# Reading an interface: a minibinder for a DUF7674 protein

The target is a DUF7674 domain-containing protein from Hyphomicrobiales, possibly one domain of a longer chain. Its site is mostly helical, with flanking loops, and mixes aromatic, aliphatic and charged side chains.

Target sequence: MITRSDMILLLIAADPSLEPQWRLFQEEWADDPEPPLYIALGGLAHHVAGKLERGDTDLMPAIFAVVERWLADGDPYVQNAAAAGFLEGLQNHALNSAVELSSFHQWLGPMSLRAWNSLDAAWGQGLDNPS

Starting binder, an 88-residue helical miniprotein: SIEERRKREWIEAMEEMIKGLENPETTLEEYKRLAEKVMKGFDRVGSEYADEENGRNLLRLLNRVLIYGIVKPEALKRIIEEVIEELR

Modelled complex:
Amino acid sequence: MITRSDMILLLIAADPSLEPQWRLFQEEWADDPEPPLYIALGGLAHHVAGKLERGDTDLMPAIFAVVERWLADGDPYVQNAAAAGFLEGLQNHALNSAVELSSFHQWLGPMSLRAWNSLDAAWGQGLDNPS
Amino acid sequence: SIEERRKREWIEAMEEMIKGLENPETTLEEYKRLAEKVMKGFDRVGSEYADEENGRNLLRLLNRVLIYGIVKPEALKRIIEEVIEELR
Repeated sequence: MITRSDMILLLIAADPSLEPQWRLFQEEWADDPEPPLYIALGGLAHHVAGKLERGDTDLMPAIFAVVERWLADGDPYVQNAAAAGFLEGLQNHALNSAVELSSFHQWLGPMSLRAWNSLDAAWGQGLDNPS
Repeated sequence: SIEERRKREWIEAMEEMIKGLENPETTLEEYKRLAEKVMKGFDRVGSEYADEENGRNLLRLLNRVLIYGIVKPEALKRIIEEVIEELR
């Protein structure tokens, strides 16, 4: 079973380009015994979305295989963070850029696609009003 | 209990953010610090709010602050107040 202590390391192993951002997060939160991985996942999702914008997609299958493992083999924290932290972070990036949400579909495994569609259905619920 | 303390601390962080949203002098750097505290509280309280509409909406708005520097004061205040109400 994948726990909060293992989940980010699996993602770094899939794409080492993520390591510098992860290290900065660890340094920022070094004094906290339970660092907030939801913050880290938002930033990592932003980095992965940036790779898509640049056409740097060779490692996307490996990255999303890790997301599928998080959903399949994660504890309850990891499963929720995979969906609401990482996958939702990709959707949030696409809504703030020219990236189309469908651009990630080719790499989503079955559990990832179900989570993605559940998250996607929720986006129209009244937050996009300017204020 | 530890769970009650974490819930109280999360509510306190959210109340601090409301005060920041109501203060016209609040800087983006301060908004990011407040958003980090609210996000930390979210992370510790648990997954039940990740599946709720208001919890997901709060995450979206906090990440827009943290990553894009976009602050939507009325939307943040509305969502935070709804989350606090649900916690009572």

Every structure and outcome here is a model's prediction, and none comes from an experiment. Each variant is built on the best design so far, called the current lead. Changed residues always belong to the binder, and the residues they touch to the target.

## 1. Phe42→Met, Arg60→Glu, Tyr68→Lys

Phe42 rests on target Tyr38. Arg60 forms a salt bridge with Glu88 and lies against Trp123, while Tyr68 hydrogen-bonds to His46 and His93. Could these changes weaken the interaction?

Prediction: Yes, severely. The model cannot place this variant reliably. Removing two aromatic rings and putting an acid near Glu88 could each contribute.

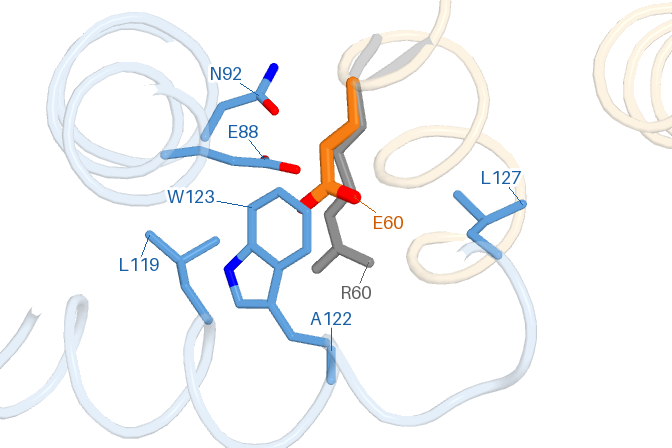
Arg60→Glu near target Glu88 and Trp123, overlaid on the starting pose, with the old side chain gray, the new one orange and target residues blue. These views use one predicted model apiece and draw its polar contacts as dashes; the description keeps to bonds found in a majority of the models.

## 2. Arg44→Lys, Leu66→Val, Pro73→Met

Arg44 pairs with target Asp32, Leu66 grazes Ile39, and Pro73 has no lasting contact. True or false: these changes make little difference to binding.

Prediction: False; binding deteriorates sharply. Lys44 keeps the salt bridge and adds a hydrogen bond to the Glu34 backbone, while Val66 and Met73 make no stable contact. Binder Met39 loses Tyr38, and binder Ser47 its bond to Asn80, but these shifts hardly explain so large a drop.

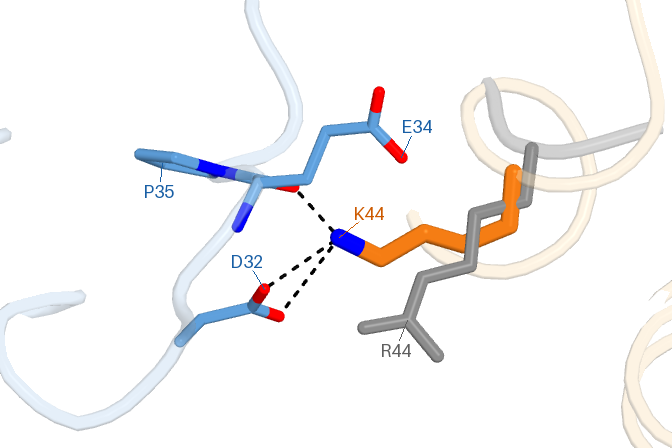
Arg44→Lys beside target Asp32, Glu34 and Pro35.

## 3. Glu53→Arg, Glu82→Ile

Glu53 only brushes target Gln125, and Glu82 sits clear of the interface. Does this variant outperform the current lead?

Prediction: No, they perform alike, and the lead stays. Neither new side chain engages the target, which probably explains the tolerance. Binder Ser47 leaves Asn80 at no evident cost.

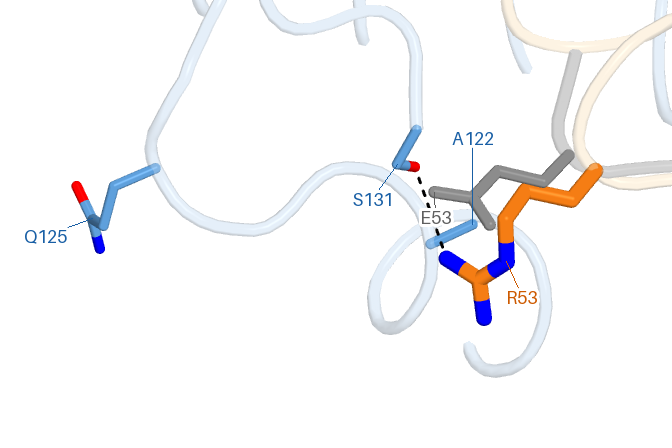
Glu53→Arg near target Ala122 and Gln125.

## 4. Arg60→Glu, Ile67→His

Arg60 pairs with target Glu88, and Ile67 lies against Gly42 and His46. Should we consider this variant a downgrade?

Prediction: Yes, a downgrade. Glu60 still touches Trp123 but now faces Glu88 with a like charge. His67 leaves His46 and bonds to the backbone of target Gly43. Repulsion replacing a salt bridge is a plausible cause, though the histidine may share the blame.

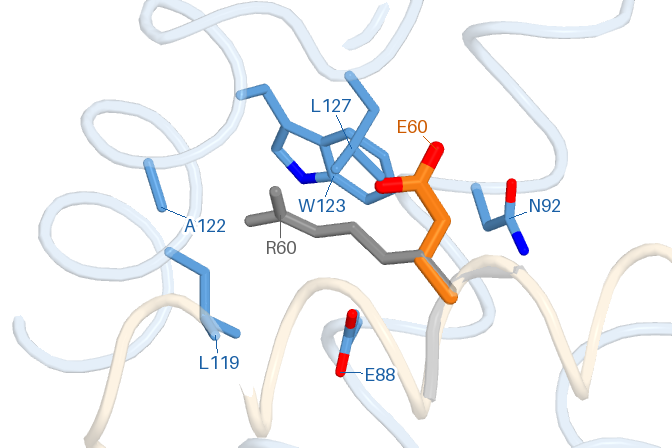
Arg60→Glu with target Glu88, Trp123 and Leu127.

## 5. Glu36→Tyr, Leu61→Ile, Tyr68→Leu

Glu36 touches target Trp29 and Ile39, close to the like-charged Glu28. Leu61 meets Leu127, and Tyr68 lies against His46, His93 and Asn96. Could this combination loosen the complex?

Prediction: Yes, greatly. No trustworthy bound arrangement emerges. Leucine offers neither tyrosine's flat ring nor its hydroxyl, which may matter beside the histidines, but the three effects cannot be separated.

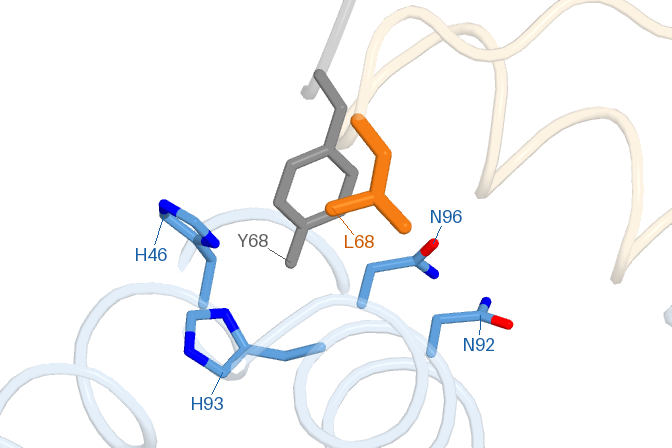
Tyr68→Leu among target His46, His93 and Asn96.

## 6. Ser47→Thr, Tyr68→Ser

Ser47 hydrogen-bonds to target Asn80, and Tyr68 to both His46 and His93. True or false: binding stays much as it is.

Prediction: False; it becomes far weaker. Thr47 trades Asn80 for Tyr77, and Ser68 makes no lasting contact. Serine has a hydroxyl but seems too short to reach the histidines. Since variant 3 tolerates losing the Asn80 contact, position 68 is the stronger suspect.

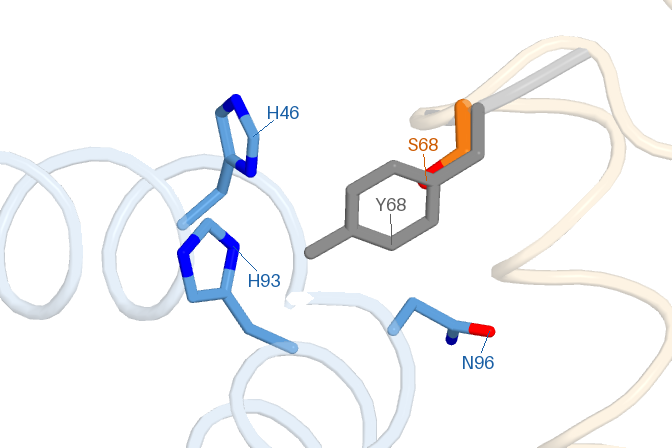
Tyr68→Ser with target His46, His93 and Asn96.

## 7. Leu61→Lys, Asn63→Ser

Leu61 sits against target Leu127, while Asn63 skims Gly42 and Asn92. Does this variant bind better than the current lead?

Prediction: No, it underperforms. Lys61 gives up Leu127 for a salt bridge with Asp128, and Ser63 remains marginal. An exposed ion pair competes with water and may not repay the lost hydrophobic contact.

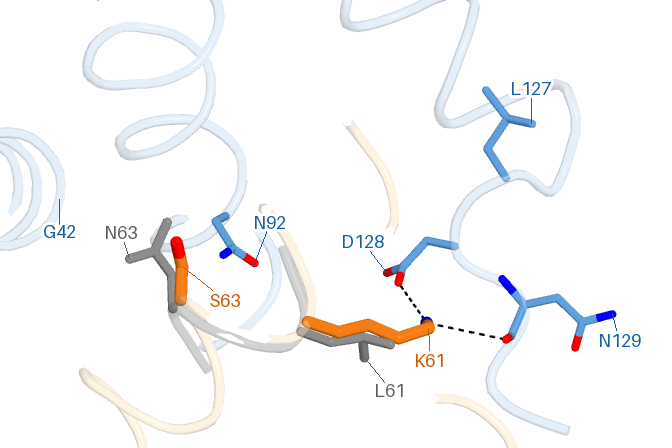
Leu61→Lys and Asn63→Ser near target Asn92, Leu127 and Asp128.

## 8. Lys40→Trp, Ser47→Asn, Tyr68→Ser

Lys40 lies along target Trp29 and Pro36 and pairs with Asp32. Ser47 bonds to Asn80, and Tyr68 to the two histidines. Is this variant a step down?

Prediction: Yes, a steep one. The model finds no convincing way to dock it. The ring at 68 is gone again, and tryptophan cannot replace lysine's charge, so several losses may add up.

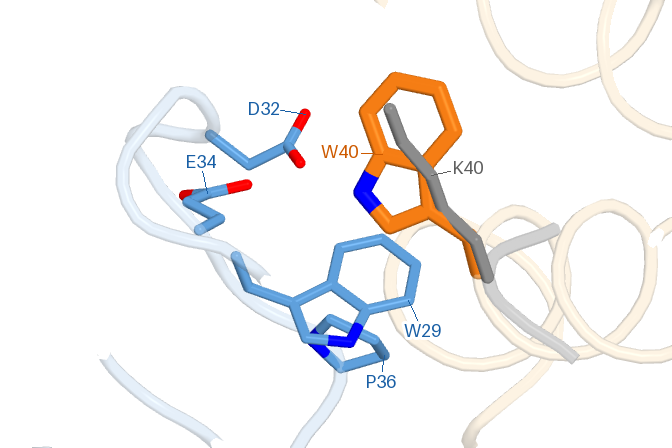
Lys40→Trp beside target Trp29, Asp32 and Pro36.

## 9. Phe42→Ile, Asn63→Lys, Ala75→Ser

Phe42 contacts target Tyr38, Asn63 lightly touches Gly42 and Asn92, and Ala75 has no regular partner. Could these changes weaken binding?

Prediction: Yes, by a wide margin. Lys63 gains a salt bridge to Glu88 and bonds to the backbone of Ala84 and Gly85, and Ser75 grazes Gly126. Ile42, however, loses Tyr38. That loss may outweigh the new polar contacts.

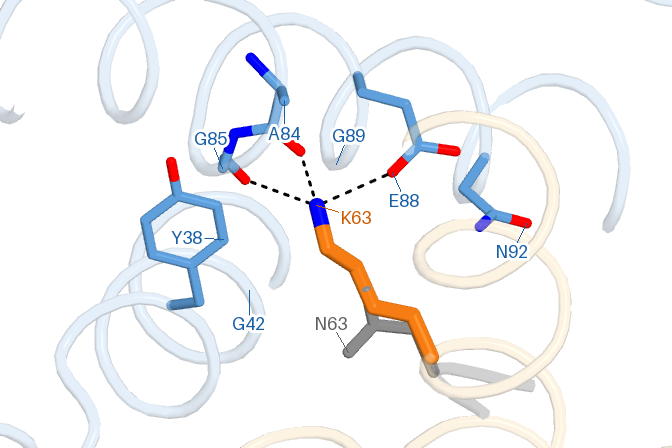
Asn63→Lys near target Ala84, Gly85 and Glu88.

## 10. Phe42→Leu, Arg56→Val, Leu59→Val

Phe42 and Leu59 both rest on target Tyr38, and Leu59 also reaches Ala84. Arg56 just brushes Glu88 and Leu119. True or false: these changes have little effect on binding.

Prediction: False; binding improves, and this variant becomes the current lead. Leu42 and Val59 both keep Tyr38, while Val56 settles against Leu119. Replacing a loosely engaged arginine with a compact hydrophobic group may help, although no change is tested alone.

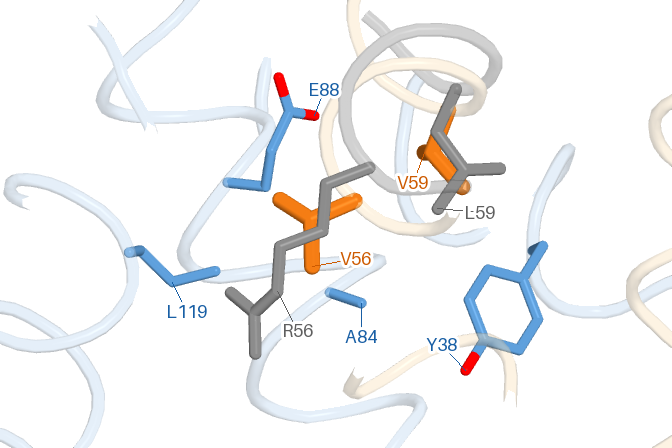
Leu59→Val and Arg56→Val with target Tyr38, Ala84 and Leu119.

## 11. Arg6→Met, Arg44→Lys, Asn57→Ile

Arg6 pairs with target Glu34 and Arg44 with Asp32, while Asn57 touches Leu127. Does this variant beat the current lead?

Prediction: No, it falls far behind. Met6 loses its partner, and Ile57 shifts to Trp123. Lys44 pairs with both Asp32 and Glu34 but approaches the target's positive Arg4. Both Lys44 variants fare badly, hinting that charge alone cannot stand in for arginine here, though each carries other changes.

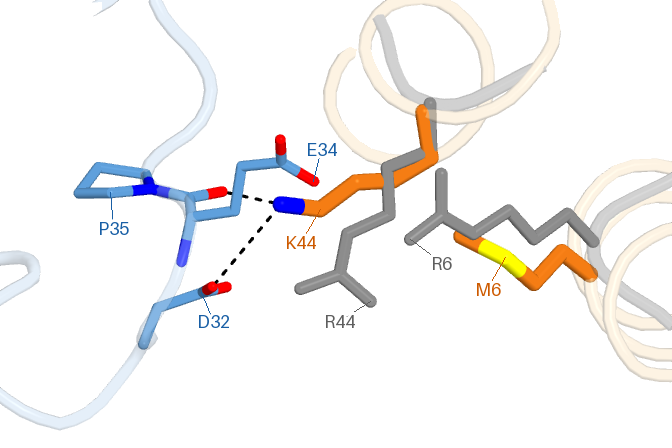
Arg44→Lys and Arg6→Met near target Asp32 and Glu34.

## 12. Asn57→Pro, Arg78→Glu

Asn57 leans on target Leu127, and Arg78 skims Gln125 and Leu127. Should this variant count as a downgrade?

Prediction: No, it is essentially a lateral move and is not kept. Pro57 retains Leu127, and Glu78 has no stable contact. Proline often disrupts helices, but a position near the start of the third helix may accommodate it.

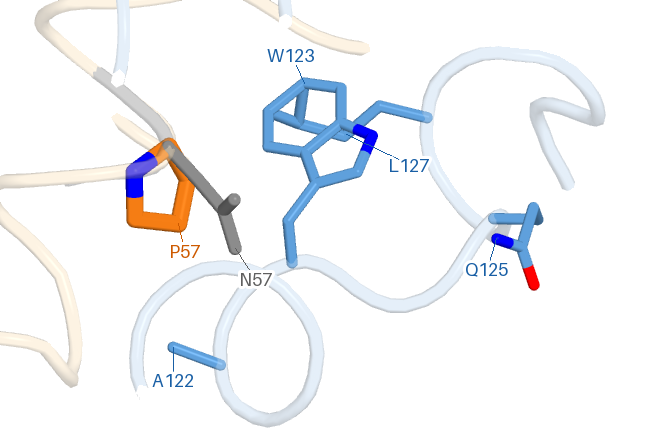
Asn57→Pro beside target Trp123 and Leu127.

## 13. Leu42→Gln, Asp51→Asn, Arg60→Glu

Leu42 meets target Tyr38, Asp51 grazes Asn80, and Arg60 holds its salt bridge with Glu88. Could these changes weaken the interaction?

Prediction: Yes, they likely do. Gln42 stays on Tyr38, Asn51 bonds to Asn80, and Glu60 bonds through its backbone to Glu88 and Asn92. The salt bridge is gone, however, and neutral hydrogen bonds may be an inadequate substitute.

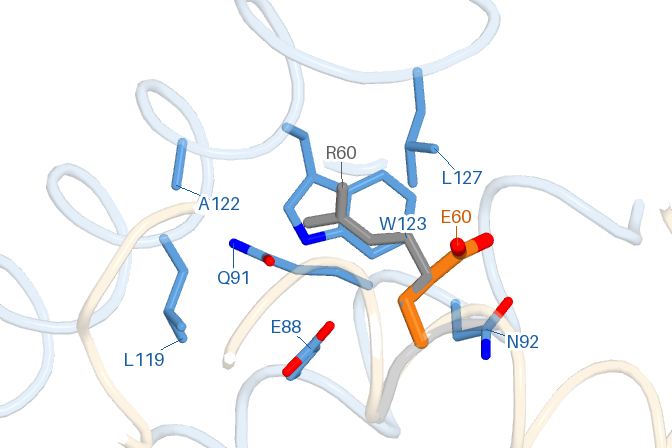
Arg60→Glu among target Glu88, Asn92 and Trp123.

## 14. Lys40→Pro, Leu42→Tyr

Lys40 touches target Trp29 and Pro36 and pairs with Asp32, while Leu42 rests on Tyr38. True or false: binding hardly changes.

Prediction: False; it deteriorates greatly. Both new residues keep the nonpolar contacts, but Pro40 cannot pair with Asp32. Proline within the second helix also removes a backbone hydrogen bond and may distort it. The tyrosine's share is unknown.

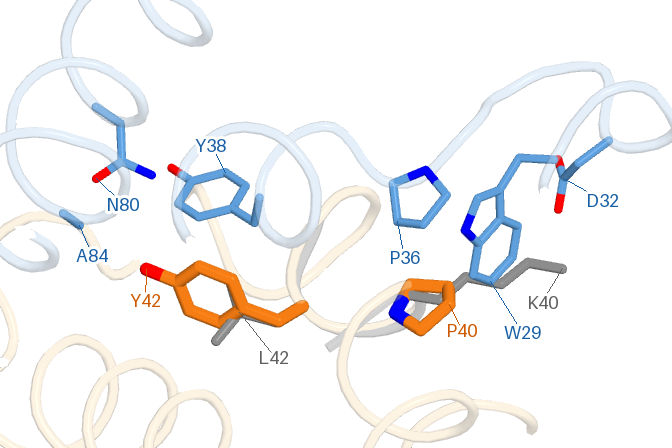
Lys40→Pro and Leu42→Tyr with target Trp29, Asp32, Pro36 and Tyr38.

## 15. Asn57→Trp, Tyr68→Phe

Asn57 contacts target Leu127. Tyr68 bonds to His46 and His93 and also touches Asn96. Does this variant outperform the current lead?

Prediction: No, the two are comparable, so the lead stands. Trp57 lies on Trp123 and Gly126. Phe68 loses both hydrogen bonds yet still contacts all three partners. Set beside the lysine, leucine and serine variants, this suggests that the ring matters more than the hydroxyl.

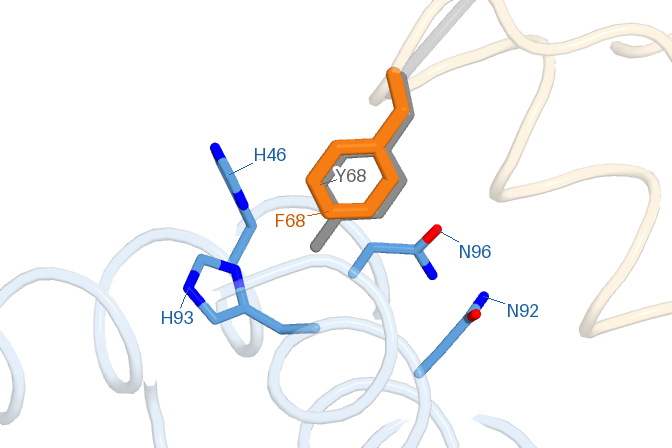
Tyr68→Phe among target His46, His93 and Asn96.

## 16. Leu42→Phe, Arg64→Leu

Leu42 rests on target Tyr38. Arg64 bonds to Asn92, touches Trp123 and pairs with Asp128. Should we regard this variant as a downgrade?

Prediction: No, it is an upgrade and becomes the current lead. The restored Phe42 keeps Tyr38, and Leu64 lies against Asn92. Binder Arg60 gains a side-chain hydrogen bond to Asn92, and binder Glu53 one to the Gly126 backbone. Removing a neighbouring positive charge may let Arg60 settle better, though Phe42 could also contribute.

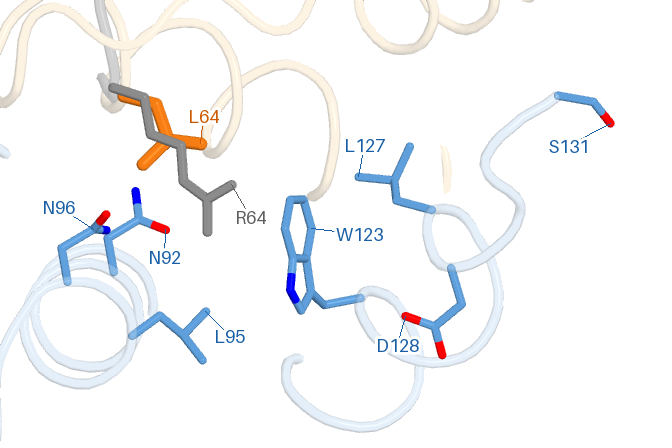
Arg64→Leu near target Asn92, Trp123 and Asp128.

## 17. Val59→Glu, Arg60→Gln, Glu74→Arg

Val59 touches target Tyr38. Arg60 now links Glu88, Gln91, Asn92 and Trp123, while Glu74 has no steady partner. Could these changes weaken binding?

Prediction: Yes, substantially. Glu59 brings negative charge beside Glu88, and Gln60 keeps only Trp123 and a bond from its own backbone to Glu88. Arg74 stays unengaged. The target's acid loses its counter-charge and gains a repelling neighbour, a likely double penalty.

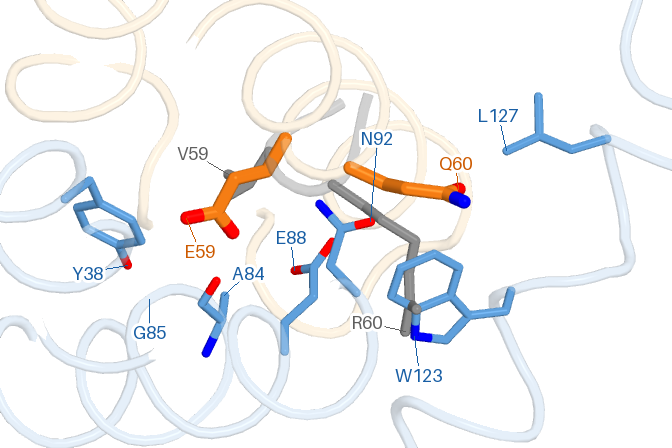
Arg60→Gln and Val59→Glu around target Tyr38, Glu88 and Trp123.

## 18. Arg6→Lys, Asp43→Trp, Arg60→Gln

Arg6 pairs with target Glu34, and Arg60 with Glu88. Asp43 pairs with Arg4 and hydrogen-bonds to Tyr77 and the backbone of Leu37 and Tyr38. True or false: binding is barely affected.

Prediction: False; it deteriorates badly, leaving no dependable model of the complex. Tryptophan probably cannot fit or satisfy the polar niche around Asp43, and the arginine at 60 is missing too.

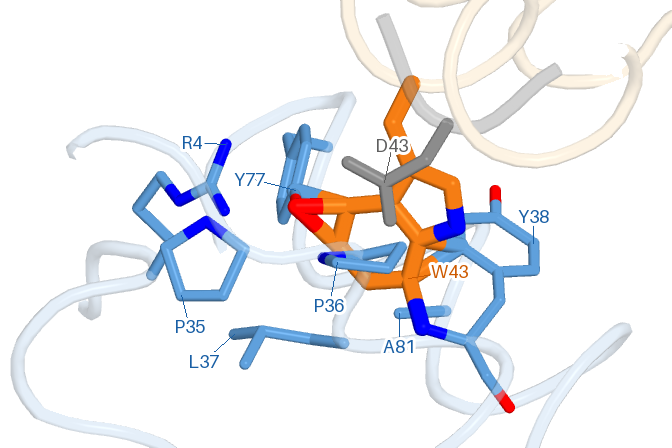
Asp43→Trp with target Arg4, Leu37, Tyr38 and Tyr77.

## 19. Asp43→Ser, Ala50→Val

Asp43 ties together target Arg4, Leu37, Tyr38 and Tyr77, and Ala50 touches Asn80. Does this variant outdo the current lead?

Prediction: No, it underperforms. Ser43 keeps a bond to the Tyr38 backbone but loses Arg4 and Leu37, and Val50 leaves Asn80. Serine seems to fit the niche while doing only part of the carboxylate's work.

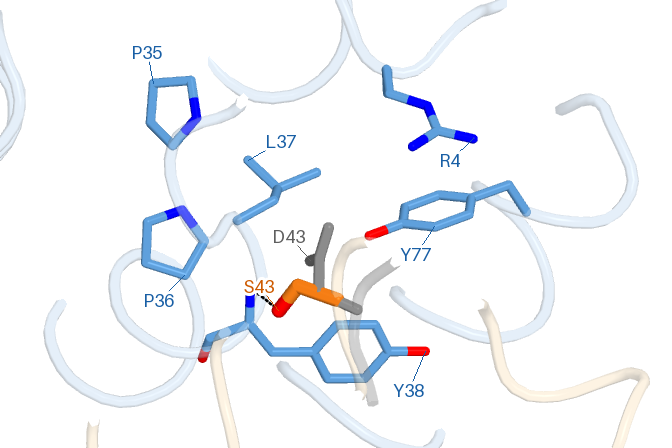
Asp43→Ser beside target Arg4, Leu37 and Tyr38.

## What this target wants from a binder

The best design is variant 16, which is predicted to bind better than the start and has a confidently modelled interface. It carries Arg56→Val, Leu59→Val and Arg64→Leu, with position 42 back at phenylalanine.

Final binder: SIEERRKREWIEAMEEMIKGLENPETTLEEYKRLAEKVMKGFDRVGSEYADEENGVNLVRLLNLVLIYGIVKPEALKRIIEEVIEELR

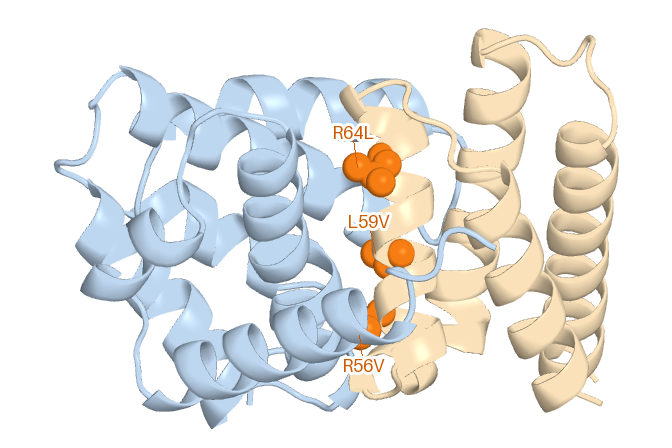
The final complex, with the target pale blue, the binder pale orange and side chains that differ from the start as orange spheres.

The predictions favor three anchors on the binder: a small acid at 43 for target Arg4 and the nearby backbone, arginine at 60 for target Glu88 and Asn92, and an aromatic ring at 68 against target His46 and His93. Because changes always come in groups, each preference is an inference.

Around these anchors, the models favor nonpolar side chains: phenylalanine or leucine at 42 and valine at 59 on target Tyr38, valine at 56 on Leu119, and leucines at 61 and 64 on Leu127 and Asn92. Binder Arg6, Lys40 and Arg44 appear worth keeping opposite target Asp32 and Glu34. Positions 53, 57, 78 and 82 tolerate at least some replacements.

The predictions argue against acids near target Glu88, bulk at binder position 43, proline at 40 and non-aromatic residues at 68. They also discourage giving up a hydrophobic contact merely to gain a salt bridge.